Student: The target is the UPF0102 protein Deba_3162: MPRPRLGEEAEALARGRLEALGMRVVGANVRTTAGELDLIAWDGDVLVFVEVKGRSGAACGLPEEAVDARKRRRLAQAAQAYLAGAPGPPVCRFDVVAVDLAAGGARVRHLPDAFRPGD

The starting minibinder is: MREELRKFVEEKIAEAEKILEAGEDLYDPKTREKLRKIMREIIREAQKVAEEDPSLAEVAEALIFDADLAQKARTPEQLREGIEDLKEHRAALS

Computed backbone of the complex, before any changes:
Amino acid sequence: MPRPRLGEEAEALARGRLEALGMRVVGANVRTTAGELDLIAWDGDVLVFVEVKGRSGAACGLPEEAVDARKRRRLAQAAQAYLAGAPGPPVCRFDVVAVDLAAGGARVRHLPDAFRPGD
Amino acid sequence: MREELRKFVEEKIAEAEKILEAGEDLYDPKTREKLRKIMREIIREAQKVAEEDPSLAEVAEALIFDADLAQKARTPEQLREGIEDLKEHRAALS
């Protein structure tokens, strides 16, 4: 059988980790007018926007400085667009789930509150 | 180039360990900037090495991934875990 793509496998593992922590995933690959949100989940009364970062052991050199800042701004705008359809202003948080498939198995790490819009 | 990267990463690990030793608050903006600078230097050096020597590209990618996660640490435990990951991949350069 063909293997799922890295993004699909990483997202599935991330979803499973969040659910194992008791979070309720309510959205995946949600498109907004300001961009796409990887996973959206409730952690109790906190609405959490989760970015999934994965690697497979293939070489990749990502320039982190400019791309990371633009990515954070885009995620904040996408979250705001998502919230425009919700009643009331929920407390929100941005998390990262990192999935490392290169270590001879899957290693999943959850980094709650990984960044804030003003960082 | 292997030894140069290993020594560079070792120096940056030592700098990050000082943040842990001092008990710095990982939510403090000055501490955030300090940690980000340390990890950006690892990322930049690993990117350079991977471009110049493809045989090091896999370990360089691992270091880039580790450093990106370490700079996002919000607790001493998370930073310690990031440092341990960096040490593990640094050892692969020996």
């Amino acid at each position: 059988m063909p293997r799922p793509r890295l993004g699909e496998e990483a997202e599935a593992l991330a979803r499973g980790r969040l659910e194992a922590l008791g979070m309720r995933v309510v959205g995946a690959n949600v498109r907004t007018t300001a961009g796409e949100l990887d996973l959206i989940a409730w952690d109790g009364d906190v609405l959490v926007f989760v970015e999934v970062k994965g690697r497979s052991g293939a070489a990749c050199g990502l320039p982190e400085e400019a791309v990371d800042a633009r990515k954070r701004r885009r995620l904040a705008q996408a979250a705001q667009a998502y919230l425009a359809g919700a009643p009331g202003p929920p407390v929100c948080r941005f998390d990262v789930v990192a999935v490392d498939l290169a270590a001879g198995g899957a290693r999943v790490r959850h980094l709650p509150d990984a960044f804030r819009p003003g960082d | 180039m292997r030894e140069e990267l290993r020594k560079f990463v070792e120096e940056k690990i030592a700098e990050a360990e000082k943040i842990l030793e001092a008990g710095e608050d990982l939510y403090d903006p000055k501490t955030r900037e300090k940690l980000r600078k340390i990890m950006r230097e690892i990322i930049r050096e690993a990117q350079k090495v991977a471009e110049e020597d493809p045989s090091l590209a896999e370990v360089a990618e691992a270091l880039i991934f580790d450093a990106d996660l370490a700079q996002k640490a919000r607790t001493p435990e998370q930073l310690r875990e990031g440092i341990e990951d960096l040490k593990e991949h640094r050892a692969a350069l020996s």

Tutor: Every structure and binding effect here is a computed prediction, not a measurement.

Student: Binder Met39, in helix 2, has no steady target contact. Does Met39Arg bind more poorly, as my colleague expects?

Tutor: No, it is predicted to bind more strongly and becomes the template, the design we build on. Arg39 forms salt bridges with target Glu65 and Asp68, so its positive charge probably suits this acidic patch.

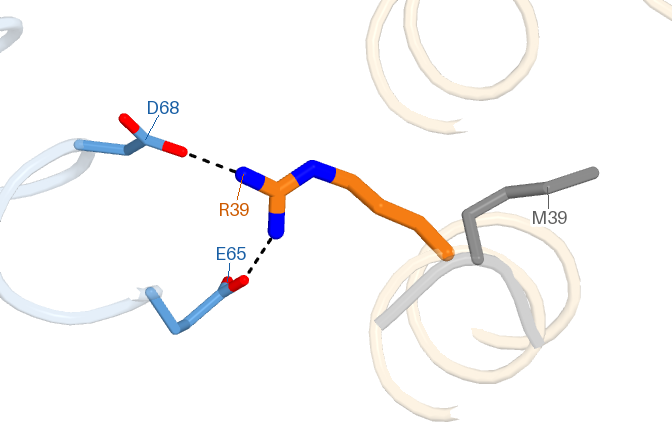
Met39Arg beside target Glu65 and Asp68, with the old side chain gray, the new one orange and target residues blue. Dashes in these pictures mark polar contacts in a single prediction; the text follows the consensus of the predictions, so the two can differ.

Student: In binder helix 3, Glu58 touches target Gly57, and Lys72 lies against target Val96 and Ala114. Does Glu58Asp/Lys72Tyr raise binding?

Tutor: In the model it does, and both substitutions are kept. Asp58 hydrogen-bonds to the backbone of target Ala59, while Tyr72 keeps the lysine's contacts and adds target Phe115. A ring plausibly suits that nonpolar surface, though either change could be responsible.

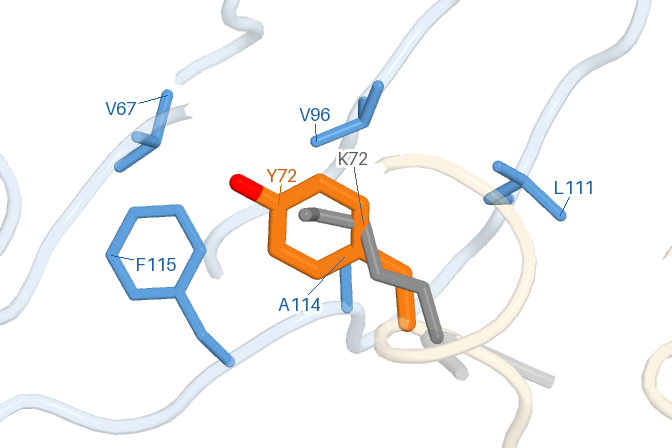
Lys72Tyr with target Val96, Leu111, Ala114 and Phe115.

Student: Binder Phe65 rests on target Lys53, Gly54, Arg55, Ala98 and Asp100. Binder Asp85, in helix 4, pairs with target Arg107 and Arg109. Is Phe65Ala/Asp85Gln stronger, weaker or unchanged?

Tutor: Far weaker by prediction, so the template stays. The mutant cannot be placed reliably on the target. Losing a broad ring and a complementary charge together probably removes too much support.

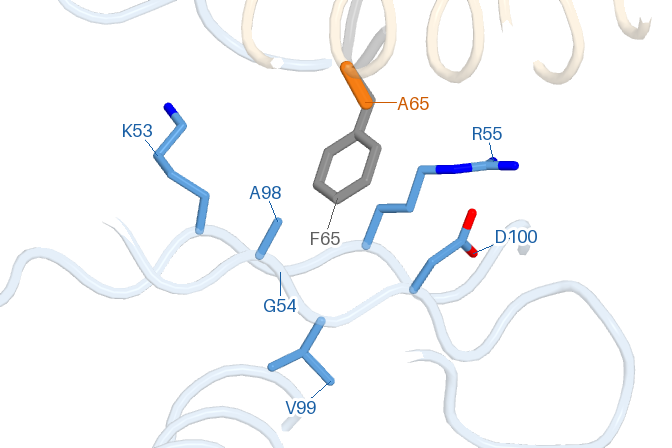
Phe65Ala, laid onto the template's pose, near target Lys53, Arg55 and Ala98.

Student: In binder helix 3, Glu61 salt-bridges target Arg55, which binder Ala62 only grazes. Does Glu61Ala/Ala62Arg retain, exceed or fall short of the template's binding?

Tutor: Predicted binding falls short, and the pair is dropped. Ala61 still touches Arg55 but cannot bridge it, and Arg62 brings a like charge close. That probably outweighs new bridges, including one from binder Asp58 to Arg55.

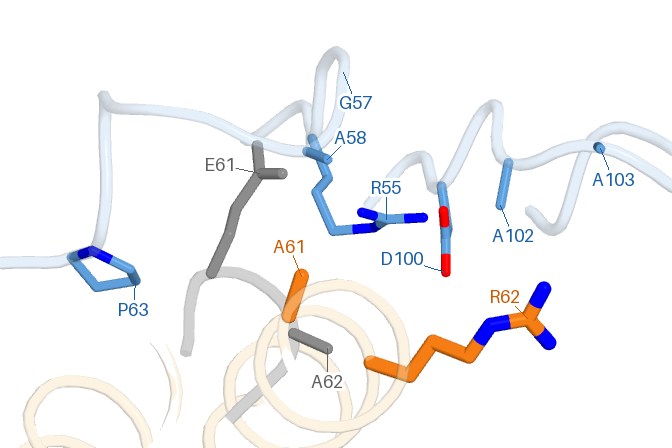
Glu61Ala/Ala62Arg around target Arg55 and Asp100.

Student: Binder Val59, in helix 3, has no steady contact, and Gln78, in helix 4, leans on target Leu111. My colleague expects Val59Ile/Gln78Asp to bind more poorly. Do you agree?

Tutor: No, computed binding improves, making this the template. Ile59 still lacks a steady partner and Asp78 still touches Leu111, so the contacts don't explain the gain.

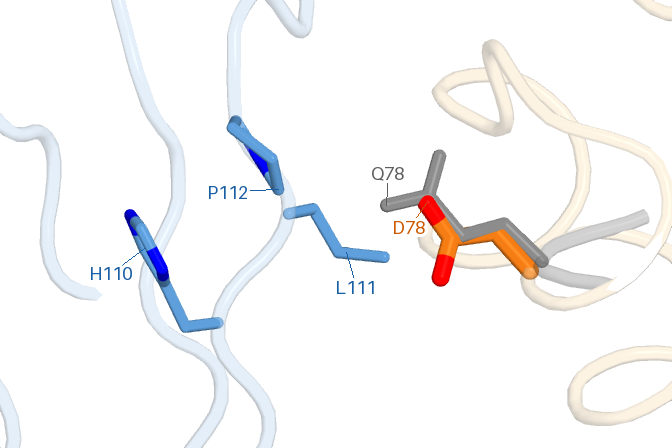
Gln78Asp beside target His110, Leu111 and Pro112.

Student: Binder Asp58 now just brushes target Arg55. Does Asp58Ile raise binding?

Tutor: It doesn't; predicted binding is about flat, and Asp58 stays. Ile58 only skims target Gly57 and Ala59, suggesting a peripheral position.

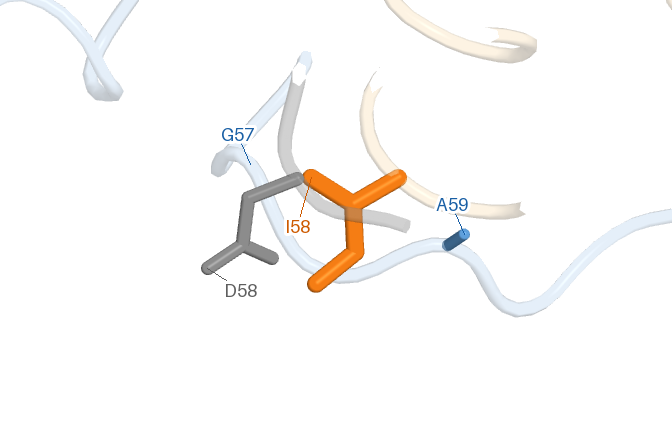
Asp58Ile near target Gly57 and Ala59.

Student: Binder loop residue Tyr27 hydrogen-bonds to target Asp113 and lies against target Arg116. Binder Ile43, in helix 2, has no steady contact. How would you sort Tyr27Glu/Ile43Ala: stronger, weaker or unchanged?

Tutor: Weaker in the model, so it is set aside. Glu27 bridges Arg116 but sits near the negative Asp113. Repulsion and the missing ring may both cost something, as may shrinking residue 43.

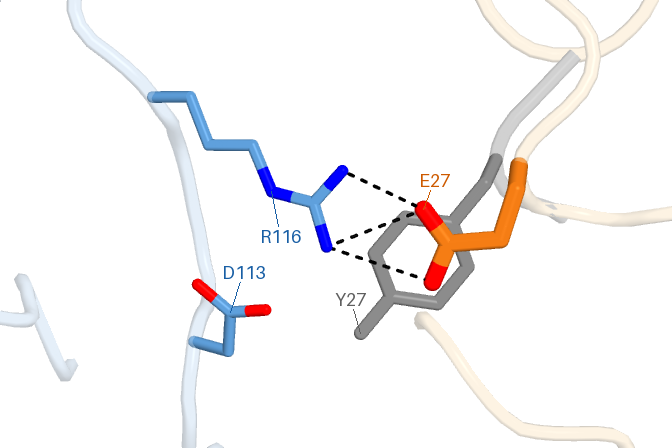
Tyr27Glu with target Asp113 and Arg116.

Student: Binder Ala73, in a loop, has no steady partner, while Asp78 touches target Leu111. Does Ala73Glu/Asp78Ile match, exceed or fall short of the template?

Tutor: It exceeds it in predicted binding and replaces it. Glu73 salt-bridges target Arg109, while Ile78 makes a backbone hydrogen bond to that arginine and meets target Pro112. Fuller engagement of Arg109 may help, though neither substitution is tested alone.

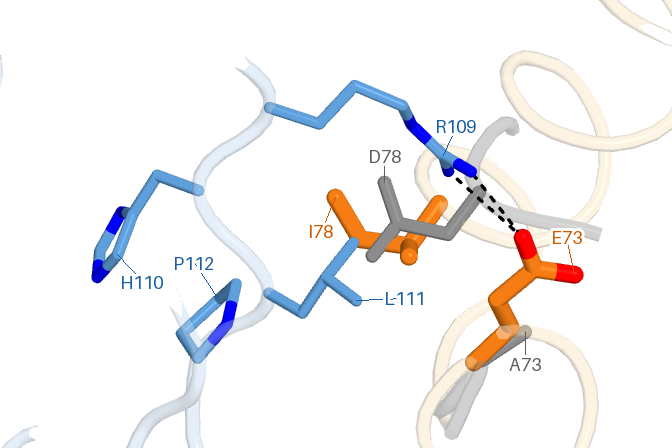
Ala73Glu/Asp78Ile beside target Arg109, Leu111 and Pro112.

Student: Binder Leu69, in helix 3, nestles against target Lys53, Ala98 and Leu111. Binder Glu81, in helix 4, bridges target Arg109. Does Leu69Phe/Glu81Val raise binding?

Tutor: It doesn't; predicted binding drops sharply, and the template stands. No trustworthy bound arrangement emerges. Phenylalanine may crowd the leucine's site, and valine cannot form the salt bridge.

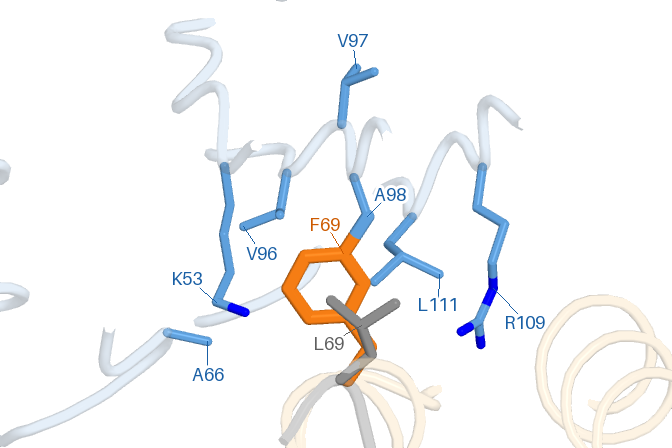
Leu69Phe among target Lys53, Val96, Ala98 and Leu111.

Student: Binder Asp68, in helix 3, bridges target Lys53, touches target Pro63 and lies near the target's own Asp68. Binder Ile78 contacts target Arg109 and Pro112. Is Asp68Glu/Ile78Arg stronger, weaker or unchanged?

Tutor: Weaker, as computed, so neither is kept. Arg78 holds those contacts and adds target His110 and Leu111, but Glu68 scarcely meets Lys53 or Pro63. The longer acid may fit poorly despite its identical charge.

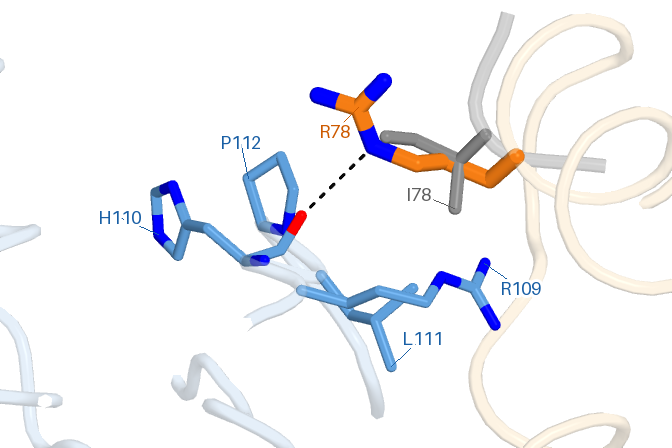
Ile78Arg with target Arg109, His110, Leu111 and Pro112.

Student: Binder loop residue Arg74 bridges target Asp119 and hydrogen-bonds to the backbone of target Ala114. Binder Glu81 pairs with target Arg109. Does Arg74Met/Glu81His retain, exceed or fall short of the template's binding?

Tutor: It is predicted to fall short and is discarded. Met74 only grazes target Asp113 and Ala114, and His81 touches Arg109 without bridging it. The lost charge pairs are the likely cost.

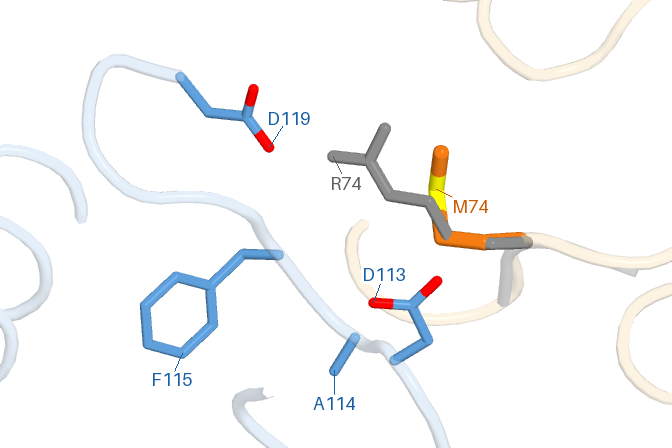
Arg74Met near target Asp113, Ala114 and Asp119.

Student: Binder Glu81 bridges target Arg109, which binder Gly82 hardly reaches. Is Glu81Phe/Gly82Asn a poorer binder, as my colleague suspects?

Tutor: Yes, far poorer by prediction, so the template remains. Phe81 lies on target Arg109 and Leu111, and Asn82 finds no steady partner. Binder Glu73 and Ile78 also lose their bonds to Arg109, suggesting that added bulk and lost charge disrupt this cluster.

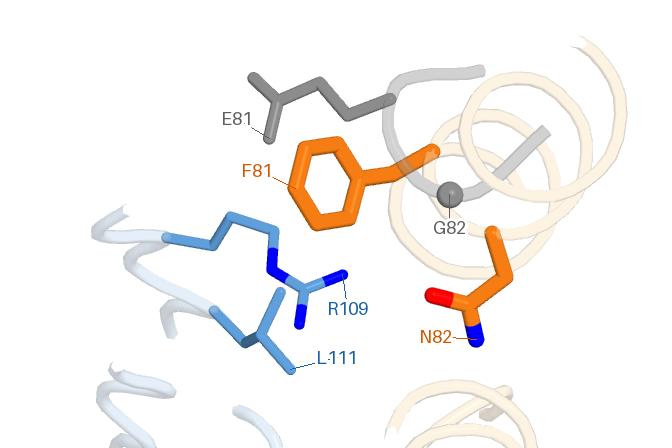
Glu81Phe/Gly82Asn beside target Arg109 and Leu111.

Student: Binder Tyr72 now touches target Lys53, Val96, Leu111, Ala114 and Phe115. Binder Glu88, in helix 4, bridges target Arg107. Does Tyr72Ile/Glu88Gln raise binding?

Tutor: No, modelled binding is much lower, and both are dropped. Ile72 misses Lys53 and Phe115, Gln88 has no steady contact, and binder Arg39 loses its bridges. Shorter reach and lost charge may both contribute.

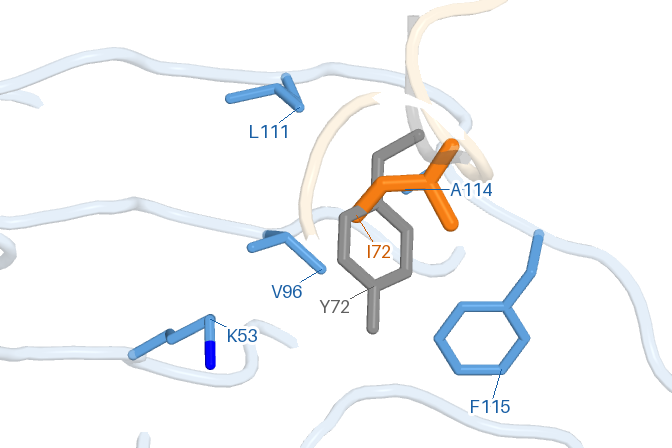
Tyr72Ile among target Lys53, Val96, Leu111, Ala114 and Phe115.

Student: Binder Glu73 bridges target Arg109, and Ile78 contacts target Arg109 and Pro112. Where does Glu73Tyr/Ile78Ala belong: stronger, weaker or unchanged?

Tutor: Stronger in the predictions, and it becomes the template. Tyr73 hydrogen-bonds to Arg109 and lies against it and target Leu111. Ala78 loses Pro112 but keeps the backbone bond, which needs no large side chain. The ring's packing may more than repay the lost bridge.

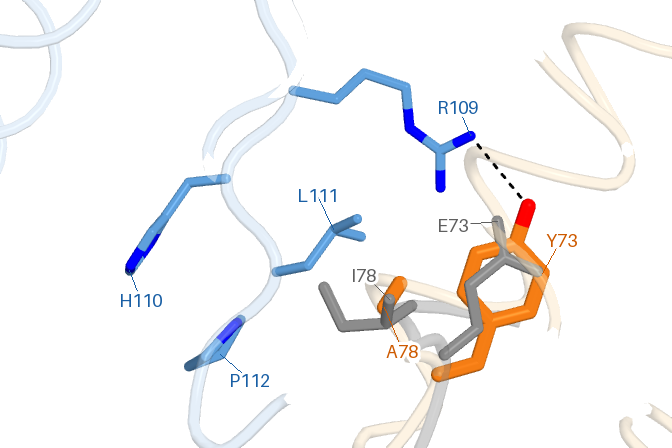
Glu73Tyr/Ile78Ala with target Arg109, Leu111 and Pro112.

Student: Binder Gln47, in helix 2, touches target Leu62, and Asp85 bridges target Arg107 and Arg109. Does Gln47Val/Asp85Glu retain, exceed or fall short of the template's binding?

Tutor: It roughly retains it in the model, and the template is unchanged. Val47 still meets Leu62, while Glu85 bridges only Arg107. The surviving contacts apparently suffice.

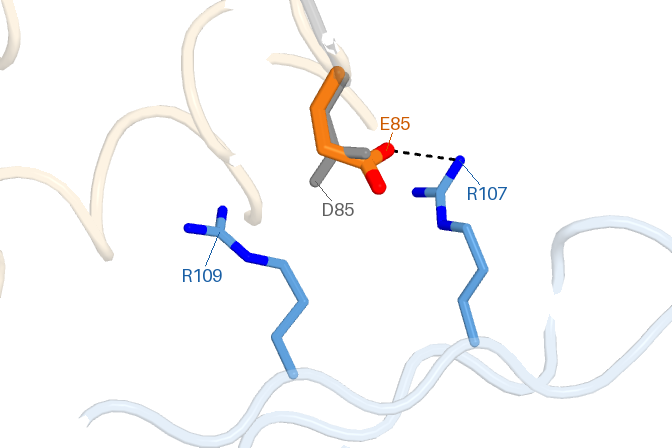
Asp85Glu beside target Arg107 and Arg109.

Student: Binder Phe65 spans target Lys53 to Arg55 and Ala98 to Asp100. Binder Asp68 bridges target Lys53 and touches target Pro63. My colleague thinks Phe65Ile/Asp68Gln binds more poorly. Is that so?

Tutor: Yes, predicted binding is far weaker, so it is not kept. Ile65 reaches only Arg55, and Gln68 loses the bridge. A branched side chain probably cannot cover these strands as a flat ring does, though the lost charge may matter too.

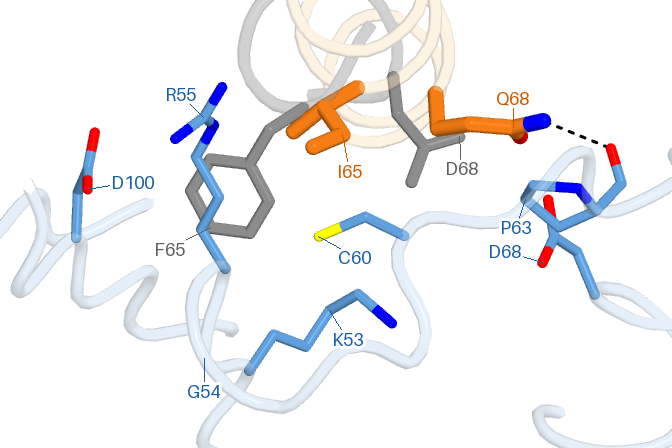
Phe65Ile/Asp68Gln near target Lys53, Arg55, Pro63 and Asp100.

Student: Which design is best overall?

Tutor: The one carrying Met39Arg/Glu58Asp/Val59Ile/Lys72Tyr/Ala73Tyr/Gln78Ala. It has a confidently modelled interface and is predicted to bind far better than the start: MREELRKFVEEKIAEAEKILEAGEDLYDPKTREKLRKIRREIIREAQKVAEEDPSLADIAEALIFDADLAQYYRTPEALREGIEDLKEHRAALS

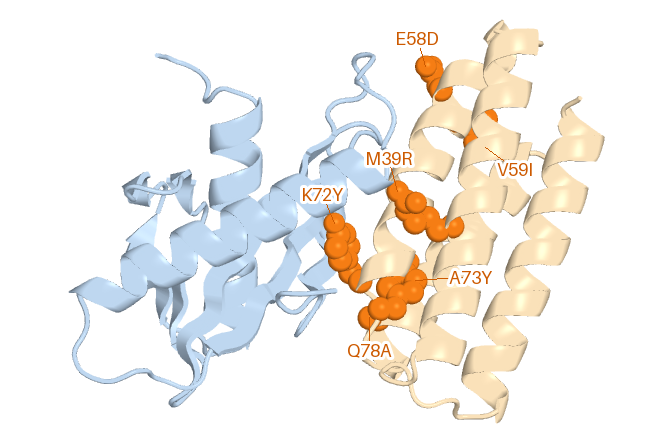
The final complex, with the target pale blue, the binder pale orange and side chains that differ from the start as orange spheres.

Student: What does this target want from a binder?

Tutor: The predictions favor a nonpolar center of binder Phe65, Leu69 and Tyr72 over the target's strands and adjoining loop, with Tyr73 against target Arg109 and Leu111. Around it they favor complementary charges. Binder Arg39 faces target Glu65 and Asp68, binder Arg74 faces target Asp119, and binder Asp68 faces target Lys53. Acids at binder positions 81, 85 and 88 meet target Arg107 and Arg109. Binder positions 47, 58 and 78 appear more tolerant.

They disfavor removing the binder's rings at 27, 65 or 72, enlarging 69 or 82, neutralizing the paired charges, or placing a positive charge beside target Arg55. Most substitutions come in pairs, so these preferences are largely inferred; only Arg39 shows a predicted gain on its own.